# Substitutions in a nanobody against a Streptomyces SCP domain

The starting design was a nanobody of 118 residues, docked against an SCP domain-containing protein from Streptomyces, whose sequence here may represent a single domain.

Target sequence: MTSNDLLATAAQRHSADMASRDYFSHTSPDGTDPGDRITAAGYRWSTYGENIAKGQRTPADVMKSWMDSPGHRANILNCSFKEMGIGKQDSGGGPVWTQKFGAR

Starting nanobody: QVQLVESGGGLVQAGGSLRLSCAASGSISSFDGLGWYRQAPGKERELVAAITVARGTTYYADSVKGRFTISRDNAKNTVYLQMNSLKPEDTAVYYCAAQNDRENKIYWGQGTQVTVSS

In silico complex, binder last:
């Protein structure tokens, strides 16, 4: 699985939006879902996935939390995903993280 | 506040099958991920099978691929683990888990014993 700038852009945008509008969800308050966000960033996908987290301070901490969680781990270990991007936004309640997965 | 209760464990001979059930006190479609873990005596708890609620992405540990299947019935708020071609190495306590991203919390069941005799 390799890094992709378009997925990272979409991930950063979602983390920033969650922090800015004070919500924590895969779906934004206006109904936008993870697929819509990577499409808007210019990523053409055949499949996608998303992990989110809030409060962990370091990449190592967030990865541990995701790997300890059944759905998050399923996304990380899914061999159909070829590309990934991560975003992080500081907020009053701690950092907000988004991990985006995809294949074209 | 959400409770998970496993059932379907027991003693079975090698080569046999069992289906584990995990009944939730609330809607399983409101979770973000569902999974089955197991822990054998003296070993660390391991994720055996998982499914994401939104996209249906599945994961299986290498030791169970092709033999175990995770599934769910949203109308019954129940998660299943179908275990076929059981081996003595599958002997463990099996736990249901449900992931809630909004609460940043994983709900756990109390576990059900599976014992596979040779």
């Amino acid at each position: 699985m390799t890094s992709n700038d378009l997925l990272a852009t979409a991930a950063q945008r979602h983390s920033a939006d969650m922090a800015s509008r004070d919500y924590f969800s895969h779906t934004s308050p206006d109904g936008t879902d993870p697929g819509d966000r990577i499409t808007a960033a210019g990523y053409r996908w055949s499949t996608y996935g998303e992990n989110i987290a809030k409060g962990q301070r370091t990449p190592a901490d967030v990865m541990k939390s995701w790997m300890d969680s059944p759905g998050h781990r399923a996304n990380i270990l899914n061999c159909s995903f070829k590309e990934m991007g991560i975003g992080k936004q500081d907020s009053g309640g701690g950092p907000v993280w988004t991990q985006k997965f995809g294949a074209r | 506040q959400v409770q998970l209760v496993e059932s379907g464990g027991g003693l079975v001979q090698a080569g046999g099958s069992l289906r584990l059930s995990c009944a939730a006190s609330g809607s399983i479609s409101s979770f973000d991920g569902l999974g089955w873990y197991r822990q054998a005596p003296g070993k660390e708890r391991e994720l055996v099978a998982a499914i994401t609620v939104a996209r249906g992405t599945t994961y299986y540990a290498d030791s169970v691929k092709g033999r175990f299947t995770i599934s769910r019935d949203n109308a019954k708020n129940t998660v299943y683990l179908q275990m076929n071609s059981l081996k003595p190495e599958d002997t463990a306590v099996y736990y249901c888990a449900a992931q809630n991203d909004r609460e940043n919390k994983i709900y756990w069941g109390q576990g059900t014993q599976v014992t596979v005799s040779s």

Residues are numbered consecutively along each chain, without an antibody numbering scheme. All structures and binding effects were computed, and none has been tested by experiment.

The nanobody sat against the largely helical target segment from Asp68 to Asn78. From its CDR3, Gln99 and Asp101 made hydrogen bonds around target His72, and Ile106 rested on Ser69. Its CDR2 residues Ala50, Thr52, Thr57 and Tyr59 covered target Pro70, Gly71, Ala74, Leu77 and Asn78, while Arg55 hydrogen-bonded to Tyr48 on a strand. Framework residues Tyr37 and Leu47 also met target Pro70, with Tyr37 bonding to the Asp68 backbone.

Each step altered the parent, the best design up to that point. All substitutions were in the nanobody.

## Step 1: T57L and D101I

Binder Thr57, which lay against target Asn78, became leucine, and Asp101, hydrogen-bonded to target His26 and His72, became isoleucine. The variant was predicted to bind much worse. It found no reliable docking position. Isoleucine cannot hydrogen-bond to histidine, a plausible cause, although the pair did not separate the two effects.

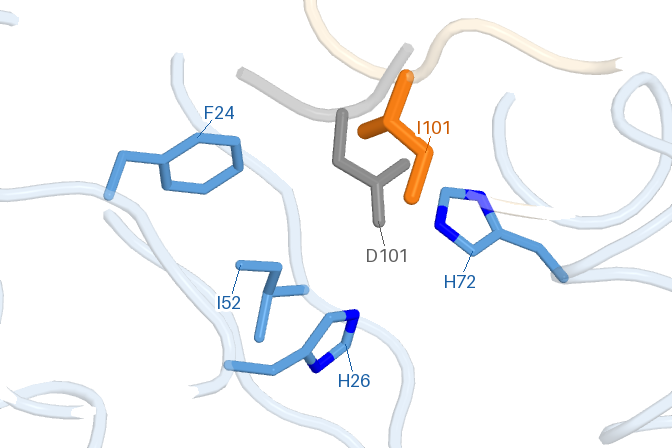
D101I near target Phe24, His26, Ile52 and His72, with the old side chain gray, the new one orange and target residues blue. In every panel, a dashed line is a polar contact in that particular model; some don't hold up in repeat predictions, and the text doesn't count them.

## Step 2: G35S and R102Y

Gly35 in CDR1 only grazed target Pro70, as did Arg102 in CDR3 with target Phe24. Replacing them with serine and tyrosine was expected to hurt badly. The placement of the nanobody became uncertain, which such faint original contacts did not explain.

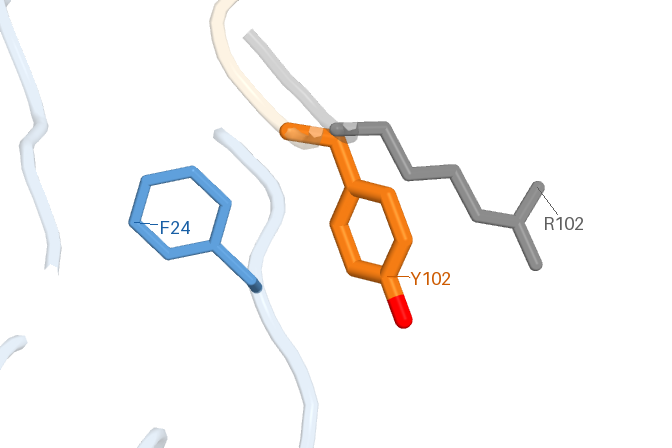
R102Y beside target Phe24, overlaid on the parent's pose.

## Step 3: T57I and D101Y

Isoleucine replaced Thr57 beside target Asn78, and tyrosine replaced Asp101 at target His26 and His72. Predicted binding was sharply reduced, and no dependable complex emerged. Tyrosine can hydrogen-bond, but its bulky neutral ring may have been a poor stand-in for a compact carboxylate.

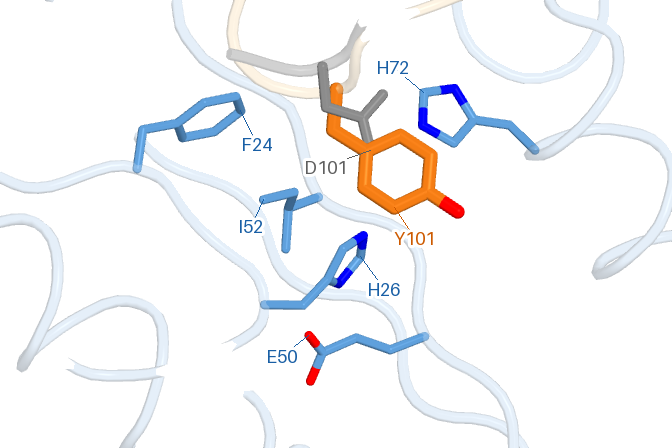
D101Y near target His26, Glu50, Ile52 and His72, overlaid on the parent's pose.

## Step 4: D101I

Here the only change was isoleucine in place of Asp101, the partner of target His26 and His72. It was computed to be highly unfavorable, again leaving the binding mode unresolved. This substitution alone was therefore enough to produce a loss like that of step 1, suggesting that the histidine hydrogen bonds anchored CDR3.

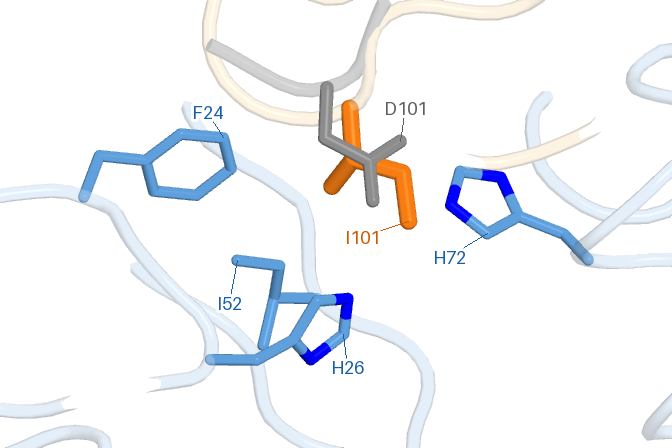
D101I near target Phe24, His26, Ile52 and His72, overlaid on the parent's pose.

## Step 5: T52S

Thr52 in CDR2 rested on target Gly71, and changing it to serine removed a methyl group. The variant was predicted to bind worse. Ser52 kept the Gly71 contact and even gained a hydrogen bond to target Asn75. Glycine leaves a shallow hollow on a helix, and the methyl may have contributed more by filling it than the new bond could repay.

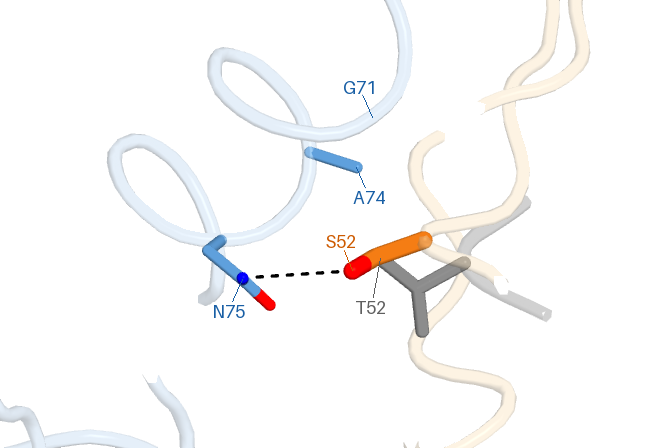
T52S beside target Gly71, Ala74 and Asn75.

## Step 6: T57I

Thr57, in contact with target Asn78, became isoleucine with no accompanying change. Predicted binding was improved, and this variant became the parent.

Ile57 retained Asn78 and extended to target Ala74 and Phe81, while binder Asp101 picked up a contact with target Ile52. Isoleucine keeps the branched shape of threonine but offers more hydrocarbon, which probably suited the alanine methyl and phenylalanine ring. The result also pointed to D101Y as the liability in step 3.

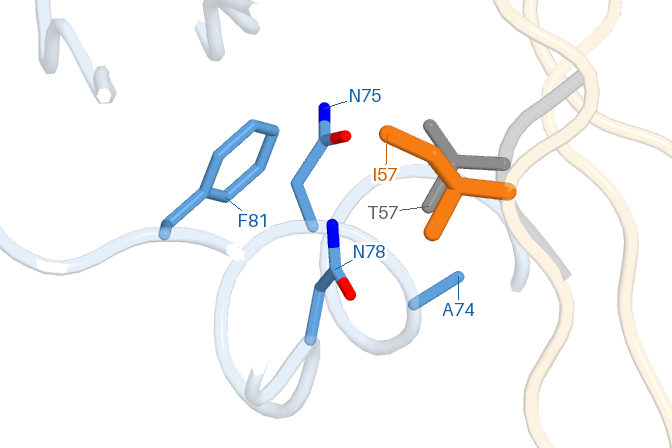
T57I among target Ala74, Asn75, Asn78 and Phe81.

## Step 7: Q99E

Binder Gln99 hydrogen-bonded to target Ser69 and His72 and to the backbone of Gly71 and His72, and it leaned on Pro70. Its conversion to glutamate was expected to hurt severely.

Glu99 kept most of these contacts but lost the bond to the His72 side chain. Although similar in shape, glutamate lacks the amide's hydrogen donor and carries a charge. Enclosing that charge at the interface, near the binder's own Asp101, may have been costly.

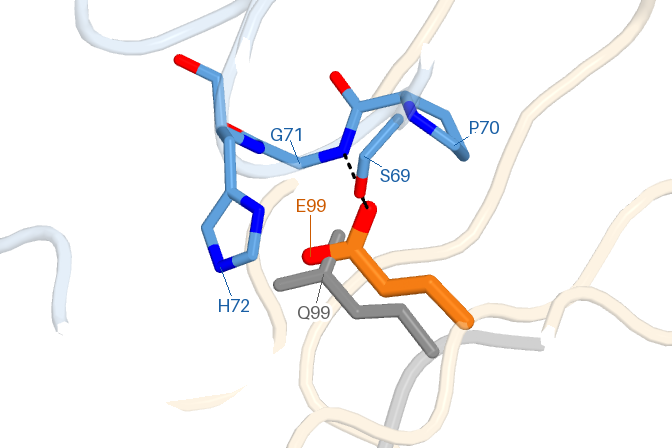
Q99E against target Ser69, Pro70, Gly71 and His72.

## Step 8: D32Y and G33Y

Two CDR1 residues became tyrosine: Asp32, which brushed target His26, and Gly33, which brushed Pro70 and Gly71. The pair was computed to be strongly unfavorable and could not be docked with confidence. Two rings may have crowded the approach to the helix, particularly where glycine had needed almost no room.

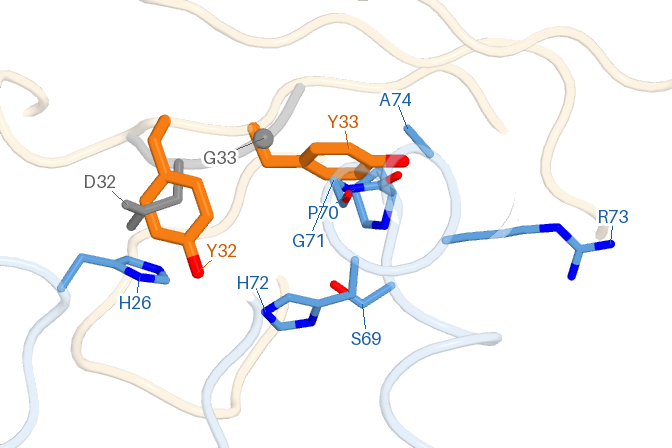
D32Y and G33Y near target His26 and the Ser69 to Ala74 segment, overlaid on the parent's pose.

## Step 9: R55Q and N100S

Arg55, which lay on target Tyr48 in this parent, became glutamine. Asn100, a CDR3 residue with no persistent target contact, became serine. The variant was predicted to bind better, and both substitutions were carried forward.

Gln55 only skimmed target Thr47 and Tyr48, and Ser100 made no lasting contact, so the interface offered no clear explanation. Removing a flexible charged side chain or adjusting the CDR3 loop could each have contributed.

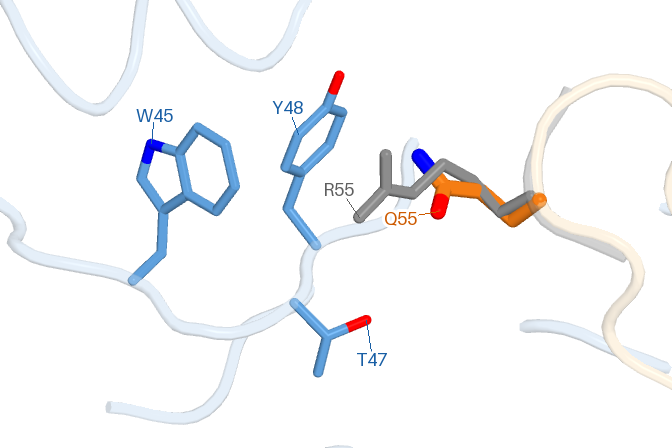
R55Q near target Trp45, Thr47 and Tyr48.

## Step 10: A50E and D101I

Glutamate replaced Ala50, which sat on target Pro70. Isoleucine replaced Asp101, which bonded to target His26 and His72 and touched Ile52. Predicted binding was greatly reduced, with no well-defined complex. A carboxylate seemed ill suited to a proline ring, but D101I had been damaging alone, so the effect of A50E remained unknown.

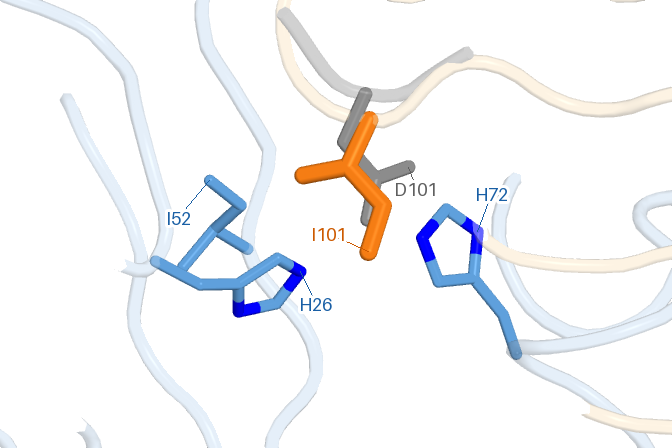
D101I near target His26, Ile52 and His72, overlaid on the parent's pose.

## Step 11: T52H

Histidine took the place of Thr52 over target Gly71. This variant was predicted to bind far worse and settled into no trustworthy orientation. The ring was probably too large for so close an approach to the helix. Together with the serine result, this suggested a narrow size preference.

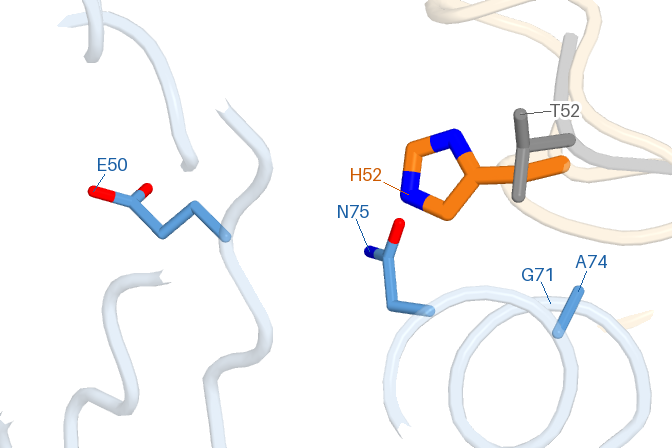
T52H near target Glu50, Gly71, Ala74 and Asn75.

## Step 12: T52M and R102F

Thr52, on target Gly71, became methionine, while Arg102, at the fringe of target Phe24, became phenylalanine. The combination was expected to hurt greatly, and its docking was uncertain. Methionine may have overfilled the space at Gly71, though the aromatic residue at 102 could also have been responsible.

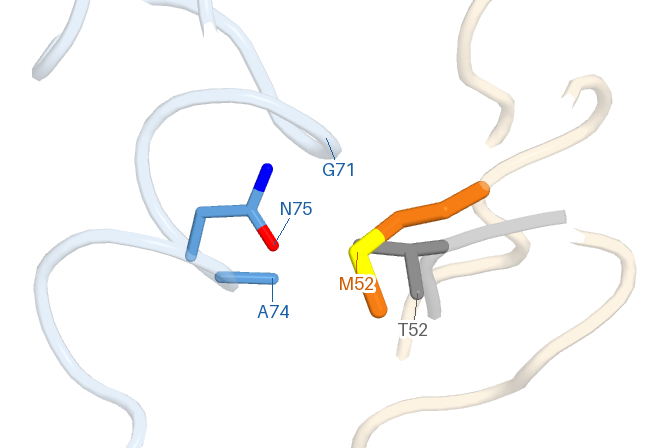
T52M near target Gly71, Ala74 and Asn75.

## Step 13: D32Y and Y59D

Asp32, in glancing contact with target His26, became tyrosine. Tyr59, which hydrogen-bonded to target Arg73 and lay across Arg73, Ala74 and Leu77, became aspartate. The pair was computed to be very unfavorable.

New interactions nevertheless formed. Tyr32 touched target His26 and Gly71 and bonded to Asn75 and the Glu50 backbone. Asp59 made a salt bridge with Arg73 and still met Ala74 and Leu77. Elsewhere, binder Leu47 lost target Pro70 and binder Asn104 lost target Lys54. Placing a charge against nonpolar Ala74 and Leu77 may have outweighed the gains, but neither substitution was tested alone.

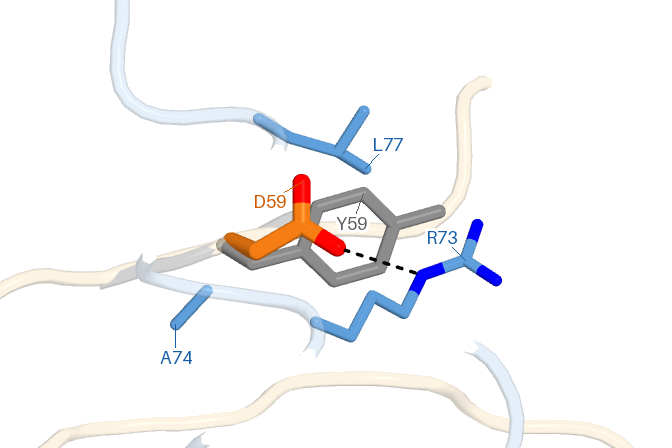
Y59D beside target Arg73, Ala74 and Leu77.

## Step 14: D101M and N104M

Methionine replaced both Asp101, at target His26, Ile52 and His72, and Asn104, which rested on target Phe24 and Lys54. Predicted binding was heavily reduced, and the model gave no credible arrangement of the chains. Loss of the histidine hydrogen bonds was again a likely contributor, leaving the role of Met104 open.

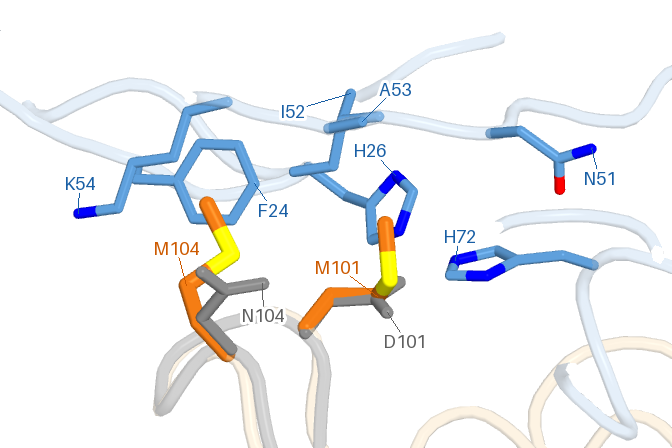
D101M and N104M near target Phe24, His26, Ile52, Lys54 and His72, overlaid on the parent's pose.

## Step 15: Y59V

Tyr59, spanning target Arg73, Ala74 and Leu77 and hydrogen-bonded to the arginine, was shortened to valine. The variant was predicted to bind much worse. Val59 kept Ala74 and Leu77 but lost Arg73 entirely, and the contacts of binder Leu47 with Pro70 and binder Asn104 with Lys54 disappeared. Valine was apparently too short to cover this face of the helix.

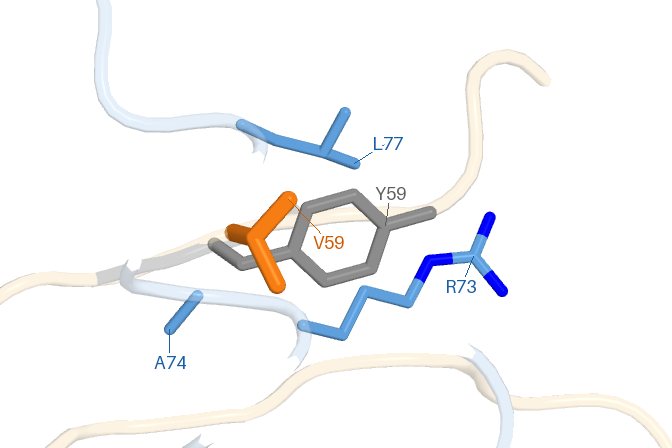
Y59V beside target Arg73, Ala74 and Leu77.

## Step 16: G33Y and T52L

Gly33, lightly touching target Pro70 and Gly71, became tyrosine, and Thr52, also at Gly71, became leucine. These changes were computed to be deeply unfavorable, with no secure placement on the target. Both added bulk over the same turn of the helix, and either might have held the surfaces apart.

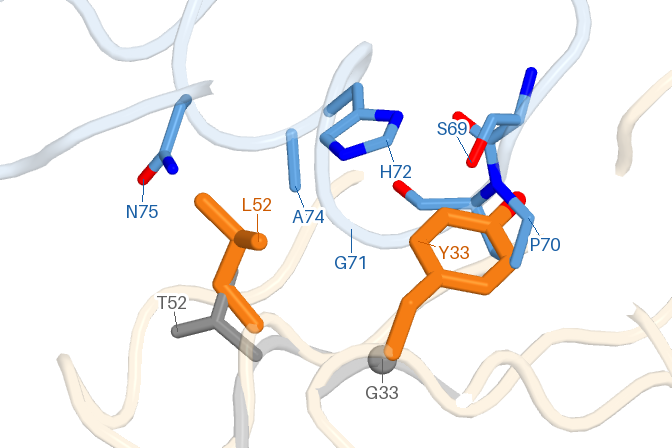
G33Y and T52L near target Pro70, Gly71, Ala74 and Asn75, overlaid on the parent's pose.

## Step 17: Y59L and N104Q

Leucine replaced Tyr59, which covered target Arg73, Ala74 and Leu77 and bonded to Arg73. Glutamine replaced Asn104, which lay against target Phe24 and Lys54. The pair was expected to help, and the variant became the new parent.

Leu59 gave up the hydrogen bond but, unlike valine, still reached Arg73 as well as Ala74 and Leu77. Gln104 kept Phe24 and hydrogen-bonded to the Lys54 backbone, probably thanks to its extra methylene. Binder Leu47 lost Pro70 here too, so that contact seemed dispensable. The gain could not be assigned to either substitution alone.

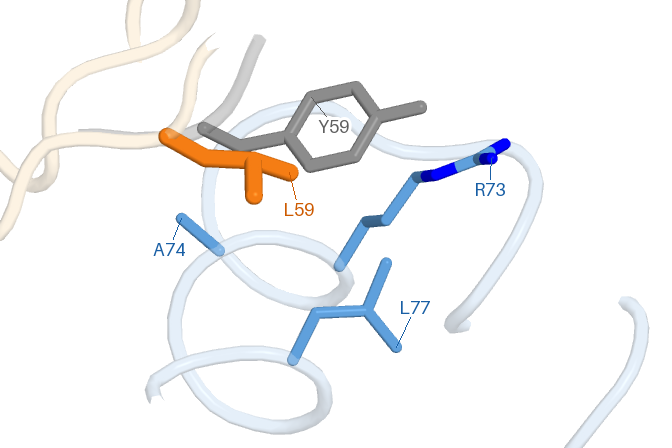
Y59L beside target Arg73, Ala74 and Leu77.

## Step 18: L59Y and Q99E

Leu59, on target Arg73, Ala74 and Leu77, reverted to tyrosine, and Gln99, hydrogen-bonded to target Ser69, Gly71 and His72, became glutamate. Predicted binding was reduced by a wide margin.

Tyr59 met Ala74 and Leu77 but not Arg73, and Glu99 lost the bond to the His72 backbone. Binder Leu47 regained Pro70, while Gln104 lost Phe24. Because Q99E had been costly alone, the added charge was the likelier cause.

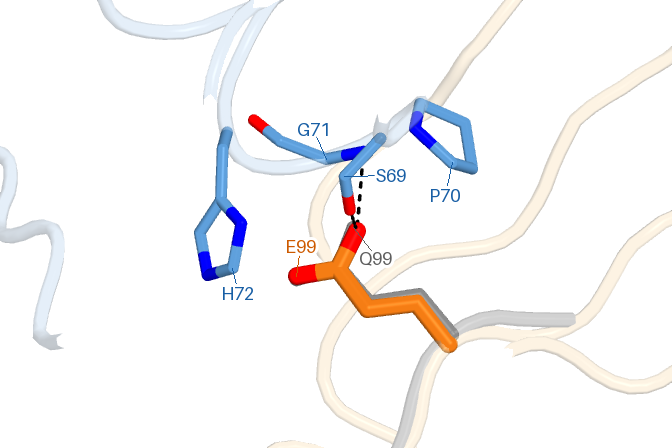
Q99E against target Ser69, Pro70, Gly71 and His72.

## The resulting design

The best design was the variant from step 17, carrying R55Q, T57I, Y59L, N100S and N104Q. It was predicted to bind far better than the starting nanobody, with a confidently modeled interface.

Final nanobody: QVQLVESGGGLVQAGGSLRLSCAASGSISSFDGLGWYRQAPGKERELVAAITVAQGITLYADSVKGRFTISRDNAKNTVYLQMNSLKPEDTAVYYCAAQSDREQKIYWGQGTQVTVSS

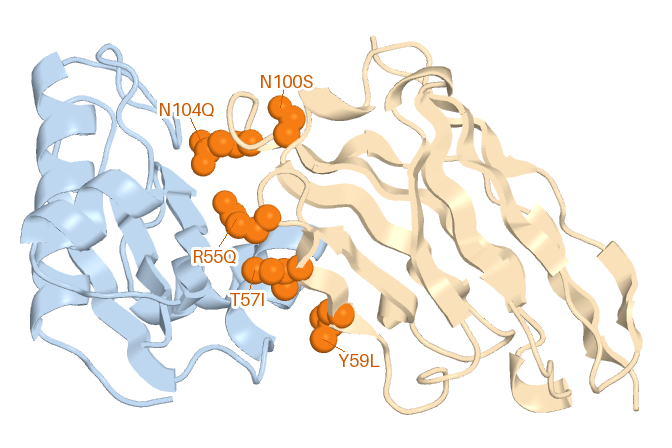
The final complex, with the target pale blue, the binder pale orange and side chains that differ from the start as orange spheres.

## What the target wants from a binder

The predictions favored a precise polar center, with neutral binder Gln99 bonding to target Ser69, Gly71 and His72, and Asp101 engaging His26 and His72. Around it, small binder residues suited the start of the helix, with Ala50 on Pro70 and Thr52 on Gly71, supported by Ile106 on Ser69 and Leu47 on Arg73.

Farther along the helix, they favored medium-sized nonpolar side chains. Isoleucine at binder position 57, against target Ala74, Asn78 and Phe81, was the only gain traced to a single substitution. Position 59 appeared to need enough length to span Arg73, Ala74 and Leu77, as leucine did. At the edges, Gln55 by target Tyr48 and Gln104 at Phe24 and the Lys54 backbone each belonged to a favorable pair.

The predictions argued against a charge at 99, replacing Asp101, shrinking or enlarging Thr52, and a short residue at 59. Aromatic residues at 32, 33 or 102 appeared only in unfavorable pairs, so the case against them was less direct. An added hydrogen bond or salt bridge did not ensure better predicted binding, and a close fit to the helix seemed to matter more.